Interviewer: The target is a Selenoprotein P N-terminal domain-containing protein from Bdelloidea, with this sequence: MYRQKLFFVSILLFISIAAQDDKKKTCIQNLVVNGTNLIALYRKQLLVLGITNFNNPSSRIQANRFNDLYRELQRDGLRDSIVRIILVNEADAANQLSGNYYDQIRVFQDNSKDHLIKKLRNHGQTLDNFVFGRCGYLGFTQEPPNSNLEDRKNYRELLQHIKTAVKHKRRCQRLCS

The starting design is a 63-residue minibinder: MTAKEQNEASLARARELLAASEANGGLSPDDIDDLDYLEEWAEFSSDPDLRRRFARIARKVRQ

Here is the predicted structure of the unmutated complex.
Amino acid sequence: MYRQKLFFVSILLFISIAAQDDKKKTCIQNLVVNGTNLIALYRKQLLVLGITNFNNPSSRIQANRFNDLYRELQRDGLRDSIVRIILVNEADAANQLSGNYYDQIRVFQDNSKDHLIKKLRNHGQTLDNFVFGRCGYLGFTQEPPNSNLEDRKNYRELLQHIKTAVKHKRRCQRLCS
Amino acid sequence: MTAKEQNEASLARARELLAASEANGGLSPDDIDDLDYLEEWAEFSSDPDLRRRFARIARKVRQ
């Protein structure tokens, strides 16, 4: 019993240190793409961000699935003012994008990979998906192959995590204030 | 933060909530909101081990 309490206290201290380190990695106040801070721009919304490279056909399929997600959220009453979906197209694929939108979703064109994608998880990759709270809390990440939204399970998981984050919107402020 | 790191951080937070509950005889309203969020987080996860580990912790907190 008393050895359990000492072990428990040690776990609590380690958990507290890990939680502070995770806050630094998960509270993103600056996410700059081509001079635009995306966190600041969309501060009042839940931000869903997908990384694409339109040299790759898989990125066009992914963008189509994000548009399906957008339409489903709209049908569920989660309008742009509540949930914002955007894409960031990698720098080497700039010539594959002819406008600022892919269907109904705004696409931002990256011209430097160094500070944005690396900050998100040190090595942000094509087809990574992220969900940020209204205050910059990075609450959910999908990486390949679990980021492939053509897979219905992955699509449903992302949708449910978006809805959960909307439901608990005040939690973001507690974690990243 | 990678998905794996997020899962482990979420479990670490759940253990922190358990310890607080045991030390204080309950959770604050904000801690209850955190626990509710984390339970939904785990419920929707494609990782069944995460779901099992969370369910065990949450059950202990709510006892």

Where do they meet?

Designer: The binder's second helix lies along a target surface running from Glu157 to Arg174, including His161, Thr164, His168 and the positively charged Lys167 and Arg171. The binder's N-terminus sits by the target strand carrying Phe140 and Thr141. Every structure and outcome here is computed, not measured. Each variant is compared with the best design so far, the reference, which is initially the starting design.

Interviewer: What happens with D33N and E40Q?

Designer: The binder's Asp33 forms a salt bridge with the target's Arg174 and a hydrogen bond with His168. Its Glu40 pairs with Lys167 and hydrogen-bonds to Thr164 and His168. The edits are predicted to destabilize the complex greatly. The pose shifts, with Asn33 bonding to the backbone of Arg171 and Gln40 merely resting against His168. Amides keep the shape of these acids without the charge, so the lost salt bridges are a likely cause.

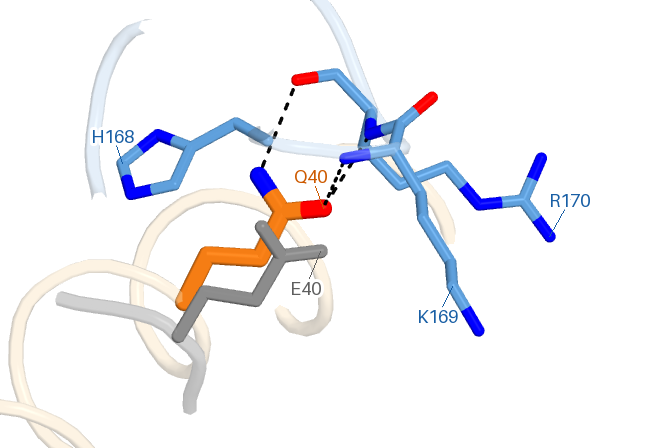
E40Q near the target's His168, Lys169 and Arg170, with the old side chain gray, the new one orange and target residues blue. In every panel, a dashed line is a polar contact in that particular model; the text follows the consensus of the predictions, so the two can differ.

Interviewer: And Y37M with S46D?

Designer: The binder's Tyr37 lies against the target's Thr164, His168 and Arg171, while Ser46, in a loop, hydrogen-bonds to Glu157. This variant is far less likely to bind, by the model, and has no reliable placement. Methionine lacks the broad ring, and Asp46 would bring a negative charge toward Glu157. Either could be responsible.

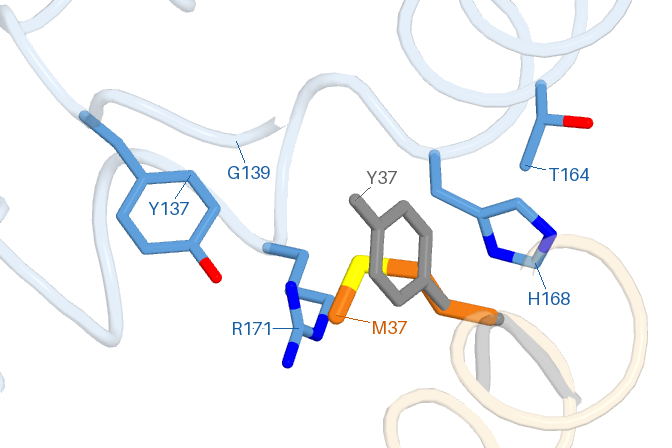
Y37M beside the target's Thr164, His168 and Arg171.

Interviewer: How about D34N and S45R?

Designer: The binder's Asp34 forms salt bridges with the target's Arg171 and Arg174, whereas Ser45 only grazes Glu157 and His161. The pair is predicted to destabilize the complex severely, leaving its geometry uncertain. Neutralizing an acid between arginines seems costly, though the bulky Arg45 may contribute.

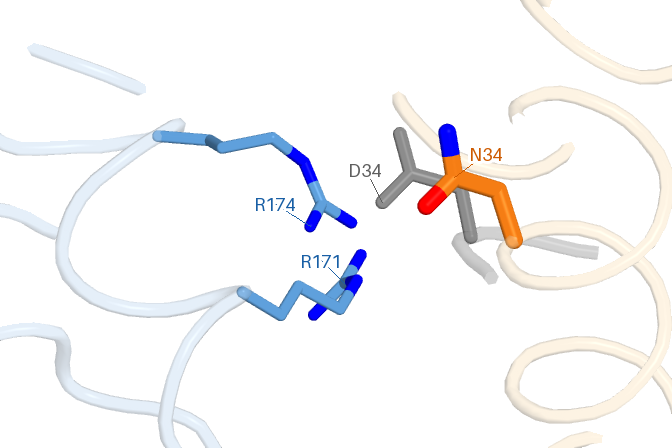
D34N with the target's Arg171 and Arg174.

Interviewer: What do D30E and F44M do?

Designer: The binder's Asp30 holds the target's Arg174 through a salt bridge and a backbone hydrogen bond, and Phe44 leans on Gln160. By the model, binding becomes much less likely, and no clear pose emerges. Glutamate keeps the charge but reaches farther, perhaps too far. Its effect can't be separated from that of the flexible Met44.

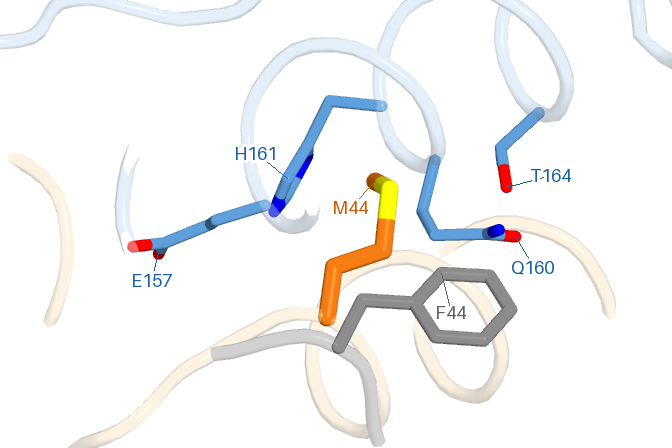
F44M among the target's Glu157, Gln160, His161 and Thr164.

Interviewer: Suppose the edits are Q6F, Y37F and F44W.

Designer: In the binder's first helix, Gln6 rests on the target's Phe140 and Thr141, hydrogen-bonding to the threonine's side chain and backbone. Tyr37 and Phe44 lie against the target helix. The prediction is a strongly destabilized complex with no trustworthy arrangement. Phe6 cannot make those side-chain hydrogen bonds, Phe37 lacks the hydroxyl, and Trp44 adds bulk, so there are several suspects.

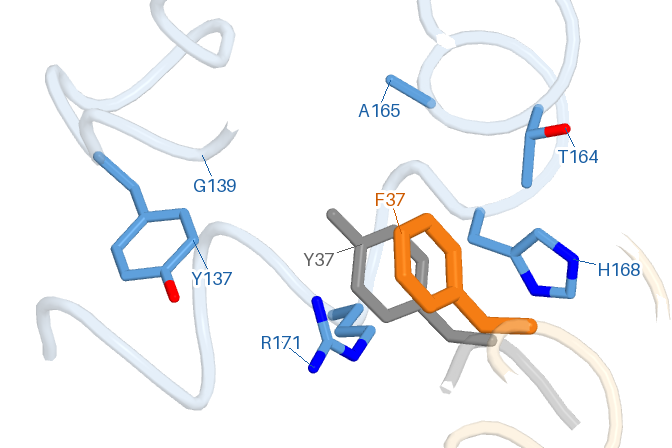
Y37F near the target's Tyr137, Thr164, His168 and Arg171.

Interviewer: What about D36E and W41Y?

Designer: The binder's Asp36 just brushes the target's His168, and Trp41 covers Gly139, Phe140 and His161. This variant is more likely to bind, by the model, and becomes the reference. Glu36 still only brushes His168, and Tyr41 keeps just the His161 contact. The smaller ring may let the helix settle better, but the contacts don't explain the gain.

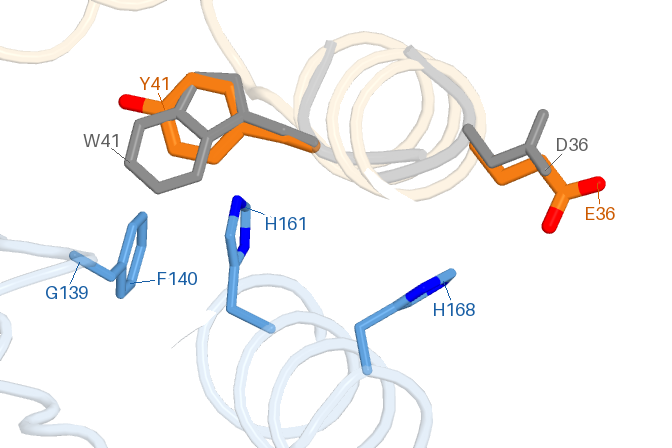
W41Y and D36E with the target's Gly139, Phe140, His161 and His168.

Interviewer: How does that reference take T2D and A3Y?

Designer: The binder's Thr2 lies at the fringe of the target's Glu143, to which Ala3 makes a backbone hydrogen bond. These edits are predicted to destabilize the complex substantially. Tyr3 bonds to Glu157 instead, and the binder's Gln6 gains a bond to the backbone of Phe140, but Asp2 sits close to Glu143. Repulsion between those acids, along with the lost backbone bond, may outweigh the additions.

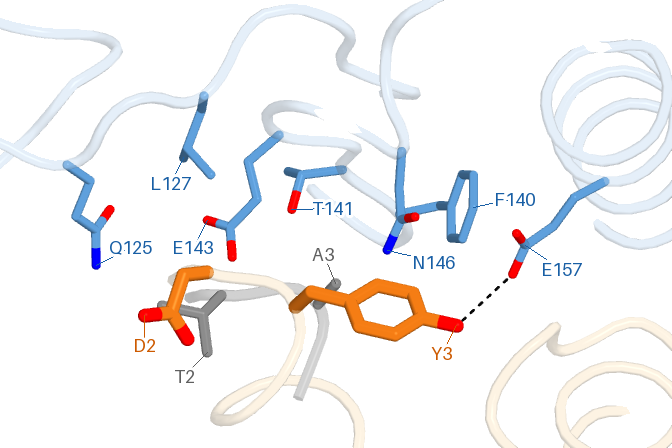
T2D and A3Y near the target's Thr141, Glu143 and Glu157.

Interviewer: And D34V, Y37E and E40K?

Designer: The binder's Asp34 pairs with the target's Arg171 and Arg174, Glu40 pairs with Lys167, and Tyr37 packs between them. The variant is much less likely to bind, by the model, which cannot place it with confidence. Val34 offers the arginines no charge, Glu37 removes the ring, and Lys40 would face another lysine. All plausibly hurt.

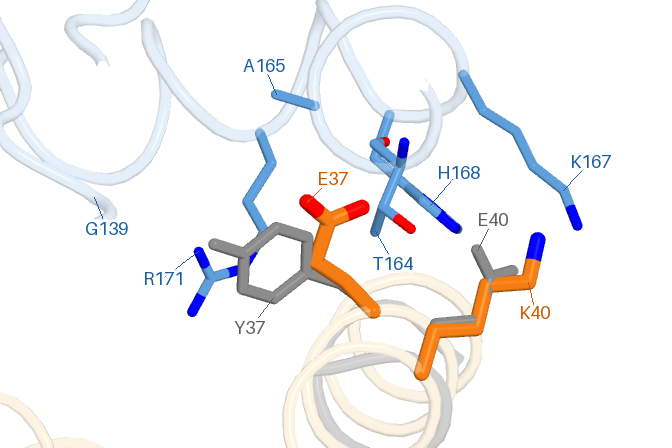
Y37E and E40K by the target's Thr164, Lys167, His168 and Arg171.

Interviewer: What comes of M1E, A3E and Q6L?

Designer: The binder's Met1 touches the target's Thr26 and bonds through its backbone to Thr141. Ala3 bonds to Glu143, and Gln6 to Thr141. A large destabilization is predicted, with the binding mode unresolved. The new acids may repel Glu143, and leucine cannot replace glutamine's side-chain hydrogen bonds.

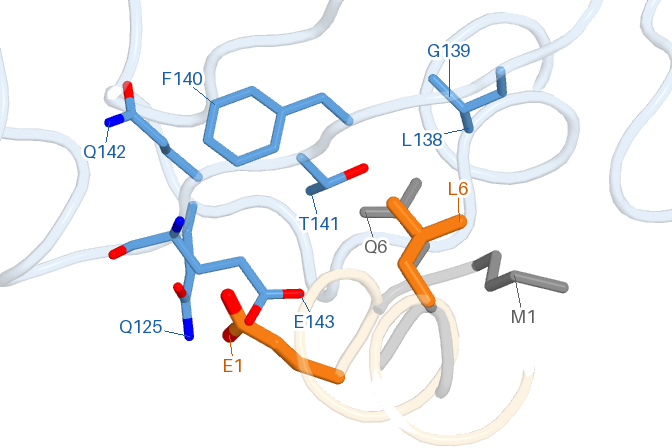
Q6L and M1E around the target's Phe140, Thr141 and Glu143.

Interviewer: How do I32A, F44N and F54L fare?

Designer: The binder's Ile32 and Phe54, in its second and third helices, make no lasting contact with the target, while Phe44 leans on Gln160. Together the edits are predicted to stabilize the complex, so this is the new reference. Asn44 keeps the Gln160 contact and adds a hydrogen bond to Thr164, which suggests that a small amide suits this polar patch.

Elsewhere on the binder, Glu36 now pairs with the target's Lys167 and packs on His168, and Tyr37 reaches His161. Ala32 and Leu54 stay clear of the target but might adjust how the helices sit, so Asn44 can't take sole credit.

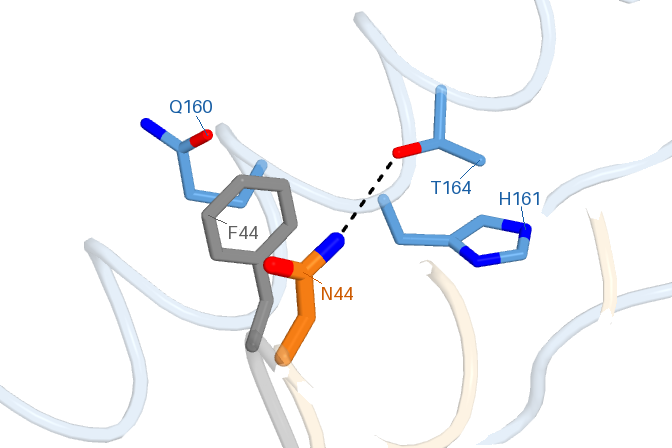
F44N with the target's Gln160, His161 and Thr164.

Interviewer: What follows from M1E and A3V?

Designer: Both binder residues use their backbones, Met1 bonding to the target's Leu120 and Thr141, and Ala3 to Glu143. By the model, the variant is far less likely to bind, and its position is uncertain. Backbone bonds could in principle survive, so the contacts give no direct explanation. An acid near Glu143, or a branched valine at the start of a helix, may disturb them.

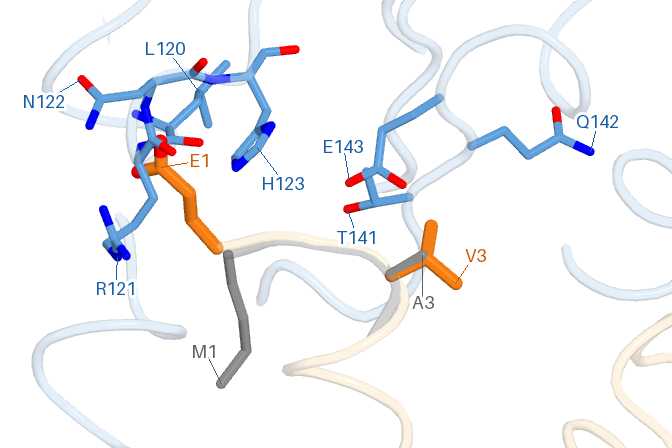
M1E and A3V near the target's Leu120, Thr141 and Glu143.

Interviewer: And E5D with D33F?

Designer: The binder's Glu5 has no consistent partner on the target, whereas Asp33 engages His168 and Arg174. The edits are predicted to destabilize the complex heavily, and no dependable pose remains. Phenylalanine supplies neither the charge nor the hydrogen bond, making it the likelier cause, although Asp5 could also weaken the first helix.

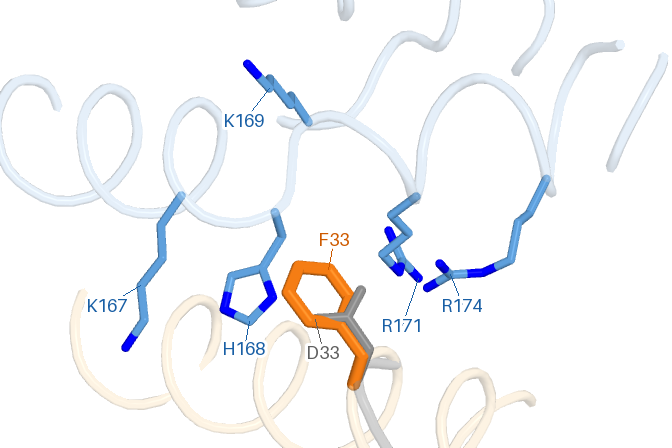
D33F beside the target's His168, Arg171 and Arg174.

Interviewer: What about T2D, Y37V and E40Y?

Designer: The binder's Thr2 skims the target's Thr141 and Glu143. Tyr37 spans His161, Thr164, His168 and Arg171, and Glu40 bonds to Thr164, Lys167 and His168. Binding is much less likely, by the model, with no convincing placement. Valine is probably too short to cover that surface, Tyr40 cannot form the salt bridge, and Asp2 again puts an acid near Glu143.

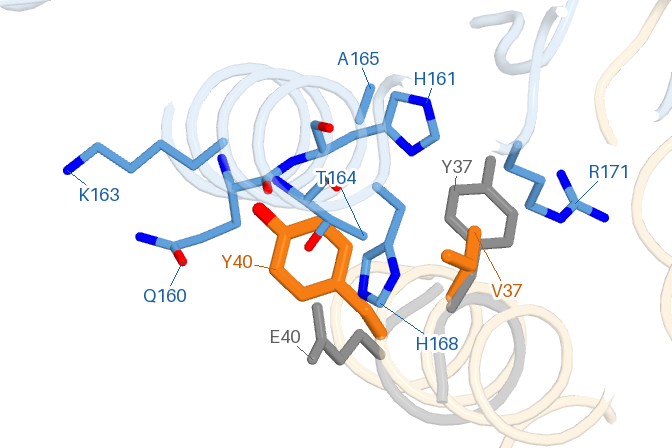
E40Y and Y37V along the target's His161, Thr164, His168 and Arg171.

Interviewer: Take D34K, Y37H and E40D.

Designer: These replace the binder's partner for the target's Arg171 and Arg174, its central ring, and an acid paired with Lys167. The complex is predicted to be sharply destabilized, its arrangement unclear. Lys34 would likely repel the arginines, His37 covers less surface, and Asp40 may fall short of glutamate's partners.

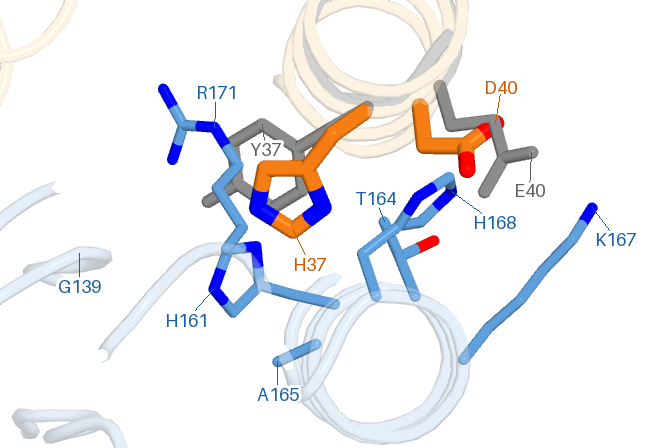
Y37H and E40D near the target's Thr164, Lys167, His168 and Arg171.

Interviewer: How do A3R, Y37N and N44Y turn out?

Designer: The binder's Ala3 bonds to the target's Glu143, Tyr37 lies across the target helix, and Asn44 meets Gln160 and Thr164. The model makes this variant far less likely to bind and settles on no pose. Arginine might suit Glu143, but Asn37 gives up much of the packing, and Tyr44 probably loses the Thr164 bond.

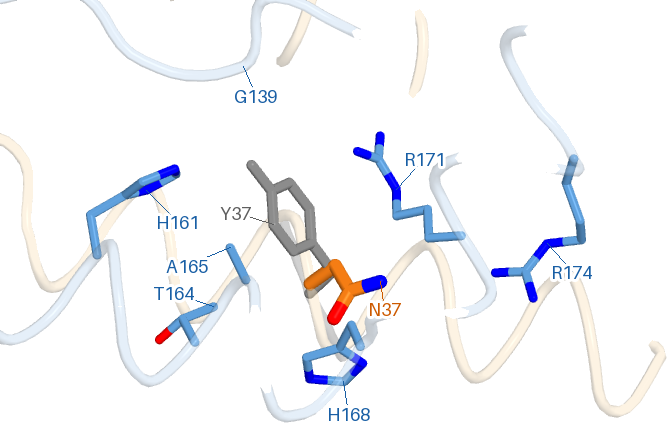
Y37N among the target's His161, Thr164, His168 and Arg171.

Interviewer: And D34N with Y37H?

Designer: The binder's Asp34 and Tyr37 both touch the target's Arg171, and Asp34 also pairs with Arg174. This combination is predicted to destabilize the complex greatly, without a reliable pose. Mild as the edits look, losing charge and ring area together may undo the hold around Arg171.

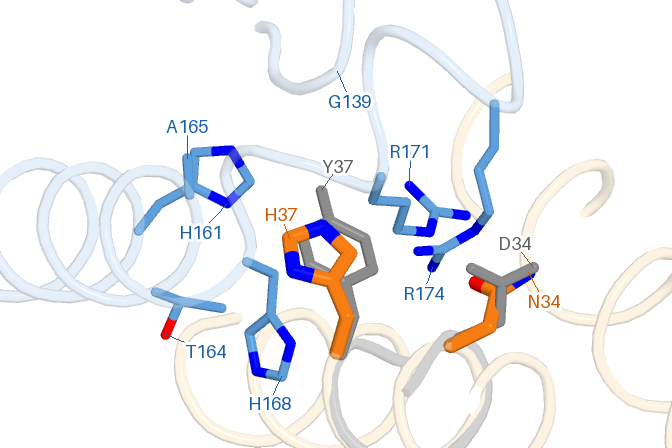
Y37H and D34N by the target's His168, Arg171 and Arg174.

Interviewer: What do A3R, D30L and Y37Q bring?

Designer: The binder's Ala3 bonds to the target's Glu143, Asp30 pairs with Arg174, and Tyr37 covers His161 through Arg171. The variant is much less likely to bind, by the model, and its placement is doubtful. Leu30 forfeits a salt bridge and Gln37 lacks a flat face, so any attraction from Arg3 apparently cannot compensate.

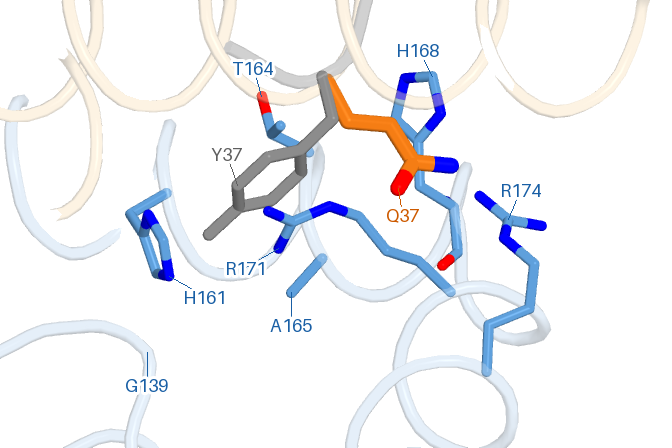
Y37Q near the target's His161, Thr164, His168 and Arg171.

Interviewer: What about M1L, E5D and D33K?

Designer: The binder's Met1 bonds through its backbone to the target's Leu120 and Thr141, Glu5 has no steady partner, and Asp33 holds His168 and Arg174. A major destabilization is predicted. The binder adopts a different pose, with Leu1 against the target's Gln29, Ile39, Ala40, Arg43 and Cys135, Asp5 grazing Ala40, and Lys33 grazing Tyr101. Reversing the charge beside Arg174 may drive it from the original site.

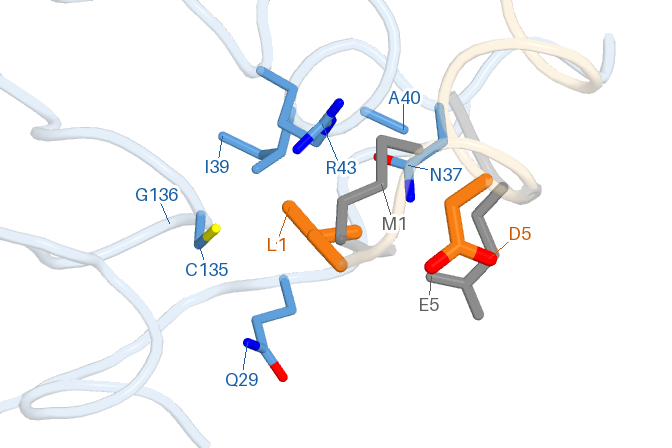
M1L and E5D with the target's Gln29, Ile39, Ala40, Arg43 and Cys135.

Interviewer: Which design is best overall?

Designer: The reference carrying I32A, D36E, W41Y, F44N and F54L. By the model, it is far more likely to bind than the start, and its interface is confidently predicted. Its sequence is: MTAKEQNEASLARARELLAASEANGGLSPDDADDLEYLEEYAENSSDPDLRRRLARIARKVRQ

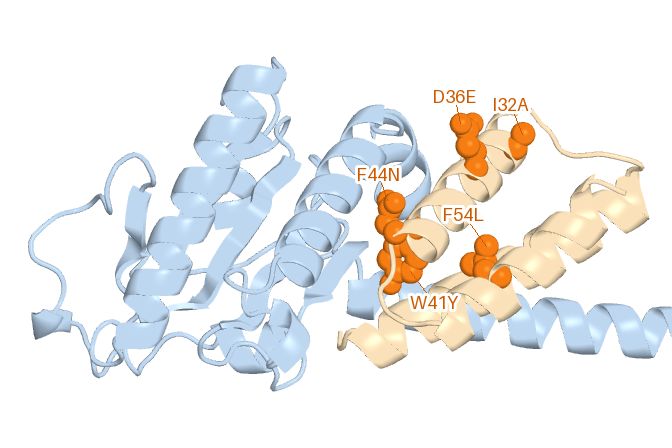
The final complex, with the target pale blue, the binder pale orange and side chains that differ from the start as orange spheres.

Interviewer: So what does this target want from a binder?

Designer: The predictions favor an acidic helix face against the target's basic patch. Binder aspartates at 30, 33 and 34 meet Arg171 and Arg174, and glutamates at 36 and 40 meet Lys167. They also favor Tyr37 spread across the target helix, the binder's Tyr41 against His161, and the small, polar Asn44 by Gln160 and Thr164. At the edges, the binder's Ser46 bonds to Glu157, while Met1, Ala3 and Gln6 hold the region around Thr141 and Glu143.

The predictions argue against neutralizing or reversing the acids, replacing Tyr37, making position 6 hydrophobic, or adding negative charge near the target's Glu143. Because every variant combines edits, these patterns are firmer than the verdict on any single residue.